# An antibody on the strands and helix of acylphosphatase

The surface this antibody Fv covers on Denitrovibrio acylphosphatase spans several β-strands, a neighbouring helix and the N-terminus. It mixes hydrophobic side chains with charged and polar ones. All structures and outcomes here are computed predictions, and no binding has been measured.

Target: MNRLHAVVYGRVQGVGYRAVVQKRAATLGVCGYVRNMPDGTVEIVAEGTEQVLIDLIDIANEGSGWCSVEKIDVAYSAAEGNLEDFSIAY

Starting design: VH: QVQLQQSGPGLVKPSQTLSLTCGISGDSISKFGHSWNWLRQSPSRGLEWLGRTLYTGRWRNDYAVSMKSRITINPDTSRNQFSLQLNSVTPEDTAVYYCARFTLTYIGGKLIYKGVWGRGTLVTVSS VL: QSVLTQPPSASGTPGQRVTISCSGSSSNIGGFSVNWYQQVPGKPPKLLIYYNGKRASGVSDRFSGSKSGTSASLAISGLQSEDEADYYCEAWDSSLKAEVFGGGTKLTVL

Modelled complex:
């Protein structure tokens, strides 16, 4: 199991993006969170199997009709096992 | 265009510390999600990944379990470089050492994985 | 000894198809994607394939990769003399908490 770190660029704040991601990510059974960053990007942190994390990146790119995702920078680190059920963080 | 320039001594005595530096041009070491890696290659052991450092809001390090007791990888943001220290070396640590940046970006509906490697530095551990 | 097992050599004639196998375990290939690298003598490895079968930028469609269970395969179709190189498979290993490599396969074009 790996730890996913992602930064989502685009029109992704103030458009319901985090709620859509959280709702869909909950069906994957991942632990982690999604939150707004001061620079206008959205951060996603999650732990899961590799395929589940790939599915999460696809969810993050799909967003909703009000969102515009330009790119997602992705990094992996070793799992730490300290994340809870996927939620919106503030 | 990102380039990696390695530096450090090519000869190290047994029991001493191997120290190498990887300078980065064309990008920032502090860029989110870029993974900064050390690897090595020898005829007897082949390619080995030693560890990485990366910035995700804070600096994180992952070291191969086999190396964990001897290895330190440090970013130096002021010089835009990262280093390898490997303590208590033996002749089995003789290898070509590489630094590498790995990136993963989801763009245009695709996951794109890229690697940029330094040229390599032969380090011989011998009395 | 390498964690992932590759044949030490492979050969073919121009125009042929060659495959290079990579055998691992449930802690690596079984749970994680496979990358493939090409290495010409005196140079660092060059990424060919990532995520089992995706070609890196600038890599010919003559190269393809696949994975089944705990094994992976690199195929090179329409073999050319410039394909003569060493080829390595790679995957994350959750037990070792490391990227692990195969021992390499030296490809000779006859």
């Amino acid at each position: 199991m790996n730890r996913l770190h992602a930064v989502v660029y685009g029109r992704v704040q103030g458009v319901g993006y985090r709620a859509v991601v959280q709702k869909r990510a909950a069906t994957l059974g991942v632990c982690g969170y999604v939150r707004n960053m001061p620079d206008g990007t959205v951060e996603i942190v999650a732990e899961g199997t590799e395929q589940v994390l790939i599915d999460l990146i696809d969810i993050a790119n799909e967003g909703s009709g009000w969102c515009s995702v330009e790119k997602i920078d992705v990094a992996y680190s070793a799992a730490e096992g300290n994340l809870e059920d996927f939620s919106i963080a503030y | 265009q990102v380039q990696l320039q390695q530096s450090g001594p090519g000869l190290v005595k047994p029991s001493q510390t191997l120290s190498l530096t990887c300078g980065i041009s064309g990008d920032s070491i502090s860029k989110f999600g870029h993974s900064w890696n050390w690897l090595r290659q020898s005829p007897s052991r082949g390619l080995e990944w030693l560890g990485r450092t990366l910035y995700t809001g804070r600096w994180r390090n992952d070291y191969a379990v086999s190396m964990k007791s001897r290895i330190t990888i440090n970013p130096d943001t002021s010089r835009n470089q990262f280093s390898l220290q490997l303590n208590s070396v033996t002749p089995e640590d003789t290898a070509v050492y590489y630094c590498a940046r790995f990136t993963l970006t989801y763009i245009g509906g695709k996951l794109i994985y890229k690697g940029v490697w330094g040229r390599g530095t032969l380090v011989t551990v011998s009395s | 000894q390498s964690v992932l097992t590759q044949p030490p050599s492979a050969s073919g004639t121009p125009g042929q198809r060659v495959t290079i196998s990579c055998s691992g375990s449930s802690s690596n290939i079984g749970g994680f994607s496979v990358n493939w690298y090409q290495q010409v003598p005196g140079k660092p490895p060059k990424l060919l394939i990532y995520y089992n079968g995706k070609r890196a930028s600038g890599v010919s469609d003559r190269f393809s990769g696949s994975k089944s269970g705990t094994s992976a395969s690199l195929a090179i179709s329409g073999l050319q003399s410039e394909d003569e190189a060493d080829y390595y498979c790679e995957a994350w290993d959750s037990s070792l908490k490391a990227e692990v490599f195969g021992g390499g396969t030296k490809l000779t074009v006859l």

Numbering is sequential along each chain. Antibody residues are marked heavy or light, and unmarked residues belong to the target. Each design modifies the running best, and its mutations carry forward only if it ranks better.

## The heavy loops across the strands

Problem: What comes of heavy p.Gly33Lys/p.Leu104Ser/p.Tyr106Val/p.Leu111Phe, in CDR-H1 and CDR-H3?

Solution: The design ranks worse than the start. Backbone hydrogen bonds survive, but heavy Ser104 loses Tyr76, and heavy Val106 gives up the tyrosine's packing and its bond to Asp58. Heavy Lys33 also approaches the like-charged Lys71. These costs may outweigh heavy Phe111's added contact with Ile54.

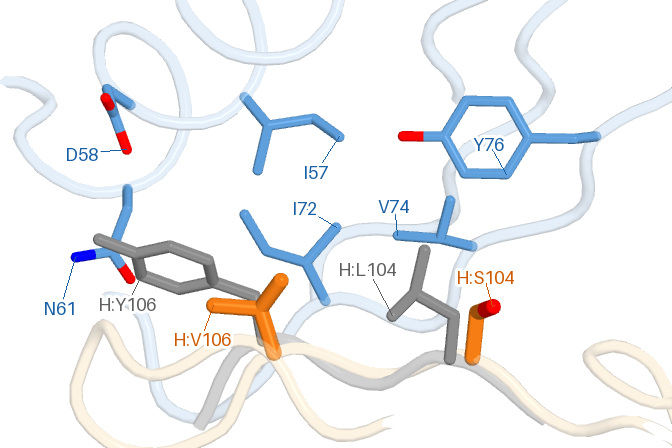
Heavy p.Leu104Ser/p.Tyr106Val near Ile57, Asp58 and Tyr76, with old side chains gray, new ones orange and target residues blue. Each close-up shows one of several predicted models, with close polar atoms joined by dashes; the text counts only contacts that most of the models share.

Problem: How does heavy p.Phe32His fare in CDR-H1?

Solution: It ranks better and becomes the running best. The smaller, more polar ring keeps His5 and Val7 but leaves Ala6, while heavy Leu54 picks up Ser77 and light Phe32 picks up Asn2. These shifts do not clearly explain the gain.

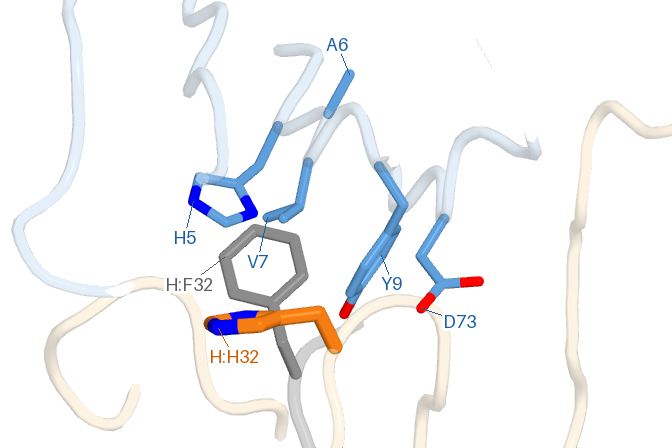
Heavy p.Phe32His beside His5, Ala6 and Val7.

Problem: What does heavy p.Arg52Glu do in CDR-H2?

Solution: It ranks far worse. The arginine only grazes Tyr76, Ser77 and Ala78, yet with glutamate the antibody cannot be placed reliably. Arginine may support the surrounding loops or suit the local charge.

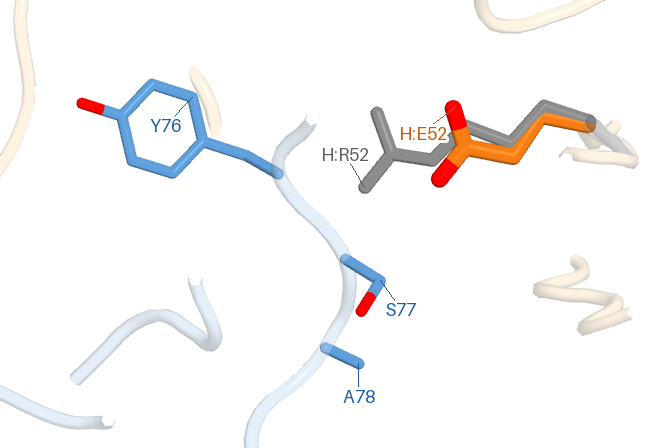
Heavy p.Arg52Glu laid onto the earlier pose, by Tyr76, Ser77 and Ala78.

Problem: Where does heavy p.Leu54Ile/p.Arg60Glu/p.Thr105Val with light p.Gly31Ser land?

Solution: This design ranks far worse. Heavy Arg60's salt bridge to Glu80 gives way to two neighbouring negative charges, and heavy Ile54 lacks the leucine's contact with Ser77. The other mutated positions keep their contacts. Repulsion is a plausible cause, though it is not isolated.

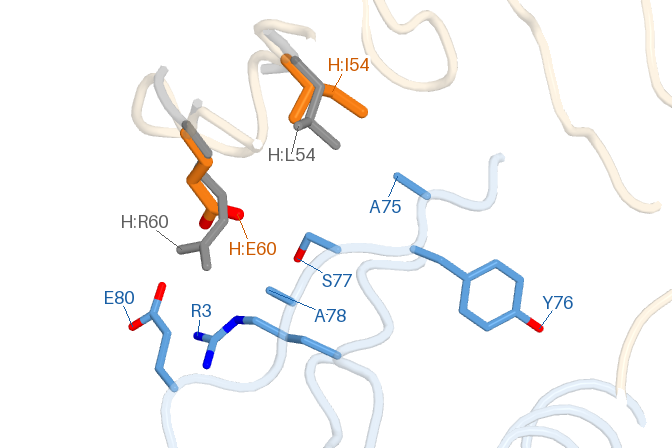
Heavy p.Leu54Ile/p.Arg60Glu near Ala75, Ser77 and Glu80.

## CDR-H3 between strand and helix

Problem: What happens with heavy p.Leu104Arg?

Solution: The result ranks far worse. Arginine preserves the backbone bond to Val74 but loses the leucine's packing against Val74 and Tyr76. This hydrophobic patch seems poorly suited to a long, charged side chain.

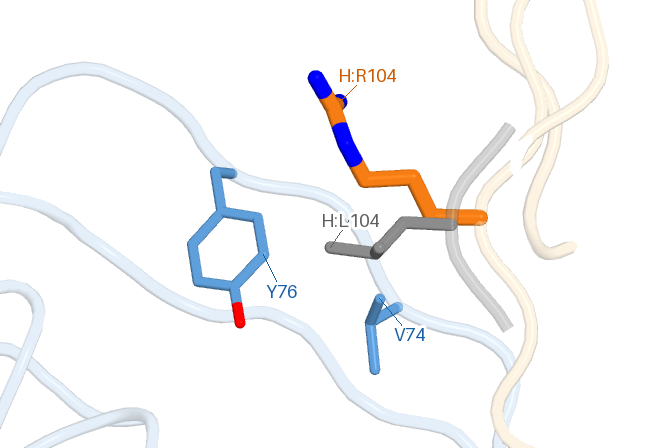
Heavy p.Leu104Arg beside Val74 and Tyr76.

Problem: And heavy p.Tyr106Arg, further along the loop?

Solution: It too ranks far worse. Tyrosine lies against Ile57, Asn61 and Ile72, hydrogen-bonding to Asp58 and the Ile72 backbone. With arginine the antibody shifts, and the new charge ends up near the positive Arg3. The tyrosine probably helps anchor the loop to the helix.

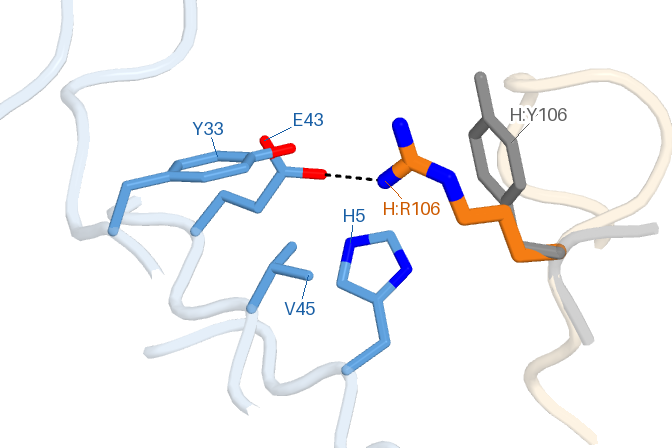
Heavy p.Tyr106Arg with the old binder laid onto the new pose, near His5, Tyr33, Glu43 and Val45.

## CDR-H2 and the surrounding loops

Problem: How does heavy p.Arg58Tyr compare?

Solution: It ranks about the same and is set aside. A salt bridge to Glu80 is exchanged for a glancing contact with Arg3, suggesting that this particular bridge adds little.

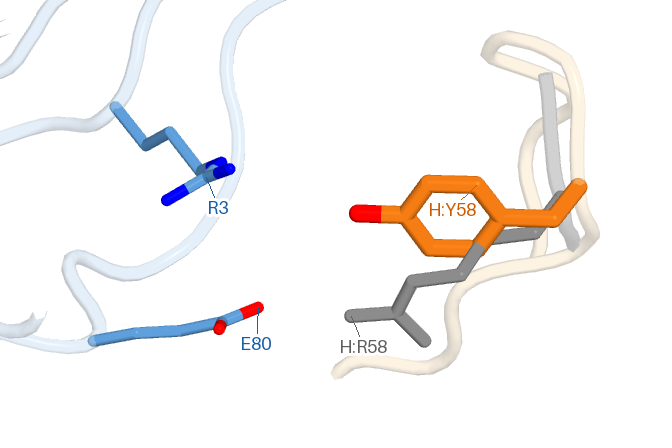
Heavy p.Arg58Tyr with Arg3 and Glu80.

Problem: What follows from heavy p.Gly33Glu/p.Leu54Gln with light p.Tyr51Ala/p.Trp92Tyr?

Solution: The combination ranks far worse. Heavy Glu33 puts a negative charge beside Asp73. Packing also thins, as heavy Gln54 loses Ser77, light Ala51 loses Ile54 and light Tyr92 loses Ala78. Any of these could contribute.

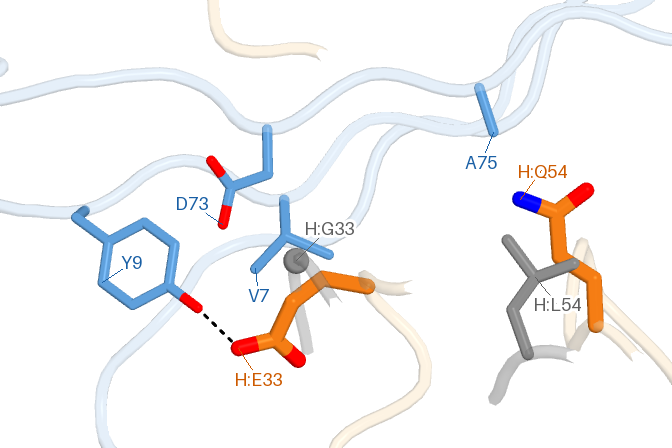
Heavy p.Gly33Glu/p.Leu54Gln near Asp73 and Ala75, with the old binder laid onto the new pose.

Problem: What about heavy p.Gly57Phe/p.Arg60Lys/p.Gly108Arg?

Solution: This ranks better, and all three mutations join the running best. Where glycine had no lasting contact, heavy Phe57 reaches Val7, Met37 and Glu43. Heavy Lys60 retains the Glu80 salt bridge and bonds to the Ala78 backbone, while heavy Arg108 finds no consistent partner. Burying more hydrophobic surface is an attractive explanation, but no mutation can take sole credit.

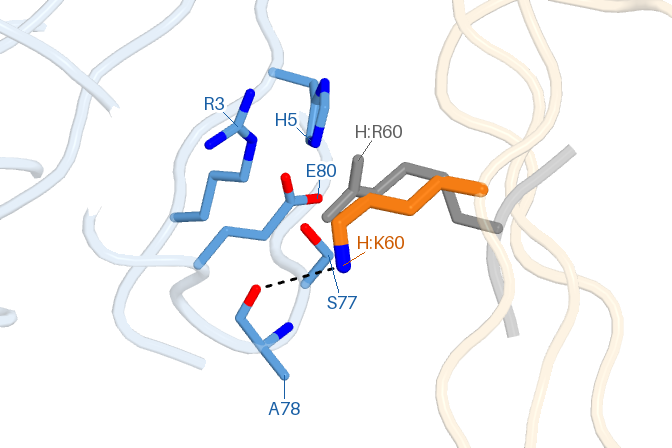
Heavy p.Arg60Lys among Arg3, Ser77, Ala78 and Glu80.

Problem: How does heavy p.Leu104Phe/p.Thr105Asp/p.Leu111Glu with light p.Trp92Met turn out?

Solution: It ranks far worse, with no dependable pose to inspect. In the running best, heavy Leu104 rests on Val74 and Tyr76, heavy Thr105 bonds to Asp73, and light Trp92 covers Met1 and Ala78. Crowding by phenylalanine, added acids near Asp73 or loss of the tryptophan might each disturb that fit.

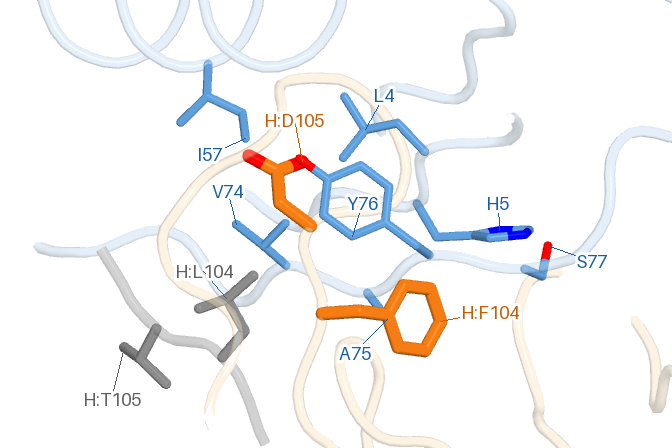
Heavy p.Leu104Phe/p.Thr105Asp laid onto the earlier pose, near Ile57, Val74 and Tyr76.

## The first strand and the interface rim

Problem: Where does heavy p.His32Phe/p.Thr56Ile/p.Arg58Tyr with light p.Glu99Trp rank?

Solution: It ranks better and takes over as the running best. The restored heavy Phe32 spreads from Val7 onto His5, Ala6 and Asp73, and heavy Tyr58 removes a positive charge near Arg35. Heavy Ile56 and light Trp99 offer more hydrophobic surfaces to their existing partners, His5 and Met1. Histidine earlier beat phenylalanine on its own, so the reversal is not necessarily what helps.

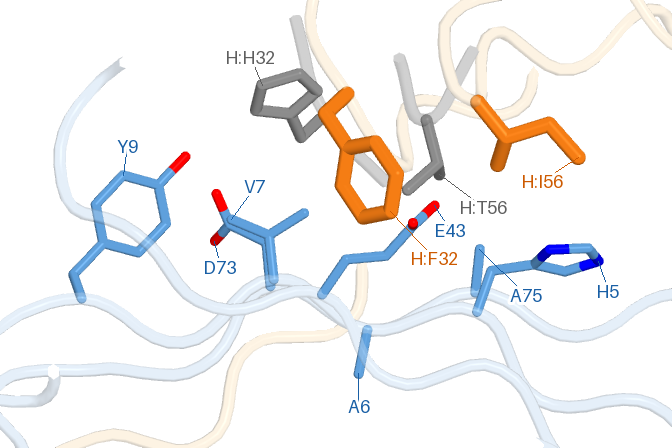
Heavy p.His32Phe/p.Thr56Ile by His5, Ala6, Val7 and Asp73.

Problem: What is the effect of heavy p.Phe32Tyr/p.Ile56Leu/p.Thr105Tyr with light p.Tyr51His?

Solution: The ranking is essentially unchanged. Heavy Tyr32 and heavy Arg108 gain hydrogen bonds to the backbones of Ala6 and Glu70, respectively. Meanwhile, light His51 loses the bond to Tyr76, and heavy Tyr106 loses its bond to Asp58. Gains and losses may cancel.

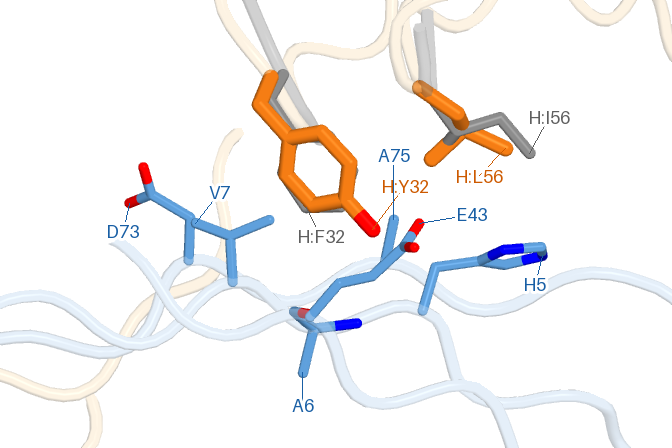
Heavy p.Phe32Tyr/p.Ile56Leu near His5, Ala6 and Val7.

Problem: What does the reversal heavy p.Lys60Arg bring?

Solution: It ranks about level, so lysine stays. In the current running best, lysine rests on Ser77 without bridging to Glu80. Arginine keeps that contact and restores the bridge, apparently to little benefit.

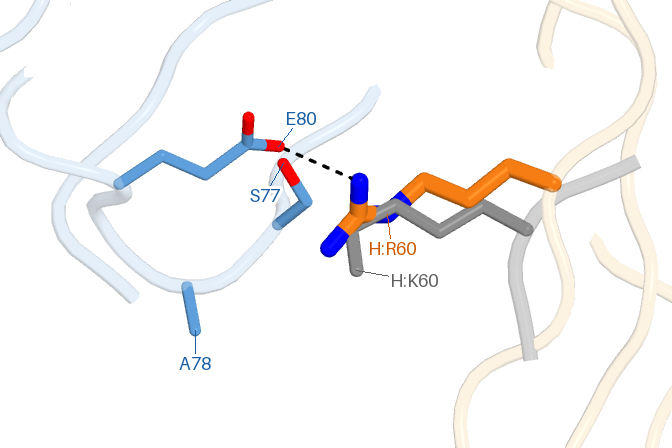
Heavy p.Lys60Arg beside Ser77, Ala78 and Glu80.

Problem: How does heavy p.Gly33Arg fare with light p.Gly31His/p.Phe32Asn?

Solution: The design ranks worse. Heavy Arg33 gains a salt bridge to Asp73, but light Asn32 surrenders the ring's packing on Met1, Asn2 and Glu50, and light His31 holds no contact. The new charge pair seems insufficient to offset the losses.

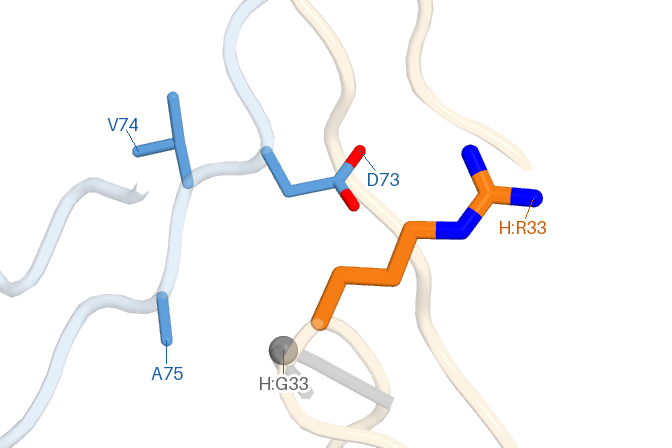
Heavy p.Gly33Arg with Asp73, Val74 and Ala75.

Problem: What comes of heavy p.Tyr58Ser?

Solution: It ranks about the same, and tyrosine remains. The ring only brushes His5, and serine makes no lasting contact, so this position appears peripheral.

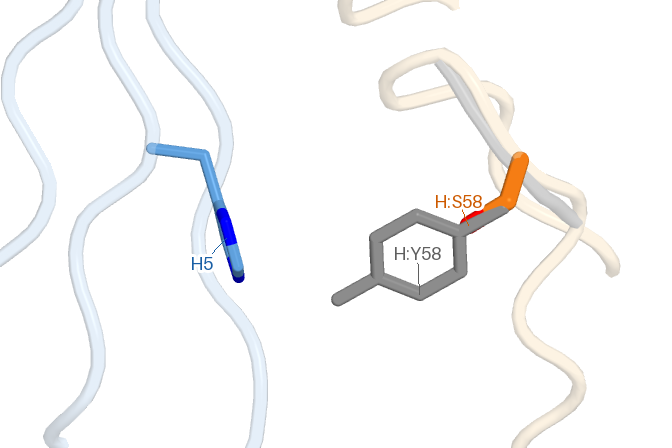
Heavy p.Tyr58Ser near His5.

Problem: What happens with heavy p.Gly33Tyr/p.Ile107Phe and light p.Ser33Leu?

Solution: Together they rank far worse. Heavy Tyr33 packs broadly across the strands, but heavy Phe32 loses His5, Ala6 and Asp73, suggesting that one ring displaces the other. Heavy Phe107 only skims Lys71, where isoleucine packed. Light Leu33, lacking serine's hydroxyl, loses the hydrogen bonding to Glu50.

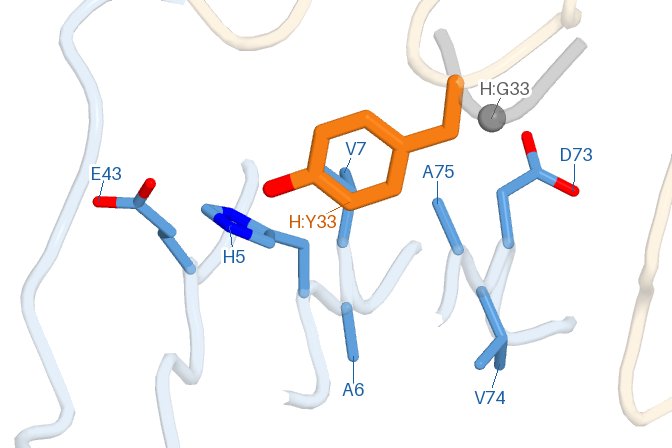
Heavy p.Gly33Tyr among His5, Val7, Asp73 and Ala75.

## What this surface wants

The overall best design carries heavy p.Thr56Ile/p.Gly57Phe/p.Arg58Tyr/p.Arg60Lys/p.Gly108Arg and light p.Glu99Trp. It ranks far better than the start, and its interface is predicted with confidence.

Final design: VH: QVQLQQSGPGLVKPSQTLSLTCGISGDSISKFGHSWNWLRQSPSRGLEWLGRTLYIFYWKNDYAVSMKSRITINPDTSRNQFSLQLNSVTPEDTAVYYCARFTLTYIRGKLIYKGVWGRGTLVTVSS VL: QSVLTQPPSASGTPGQRVTISCSGSSSNIGGFSVNWYQQVPGKPPKLLIYYNGKRASGVSDRFSGSKSGTSASLAISGLQSEDEADYYCEAWDSSLKAWVFGGGTKLTVL

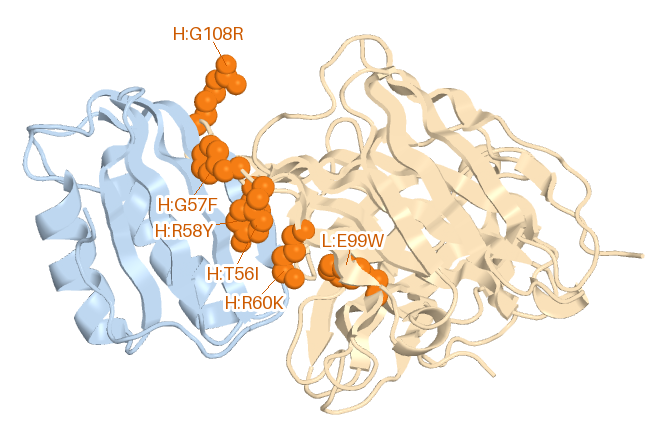
The final complex, with the target pale blue, the binder pale orange and side chains that differ from the start as orange spheres.

The predictions favor a CDR-H3 that pairs its backbone with Ile72 and Val74, placing aliphatic heavy Leu104 on Val74 and Tyr76 and aromatic heavy Tyr106 against the helix. They also favor keeping heavy Arg52. Single mutations give the clearest warnings: avoid arginine at heavy 104 or 106, and glutamate at heavy 52.

Around His5, Val7 and Met37, the favored design has rings at heavy 32 and 57 and a hydrophobic side chain at heavy 56. Its light chain surrounds Met1 with aromatics, rests light Tyr51 on Ile54 and offers light Ser33 to Glu50. These preferences are less certain because they come mostly from grouped mutations.

Heavy 58 tolerates varied side chains, and heavy 60 accepts lysine or arginine. Glycine is the safest choice at heavy 33, where every replacement belongs to a design that ranks worse, as do the acids placed beside Asp73 or Glu80. Overall, the predictions favor preserving and extending hydrophobic packing over adding salt bridges at the rim.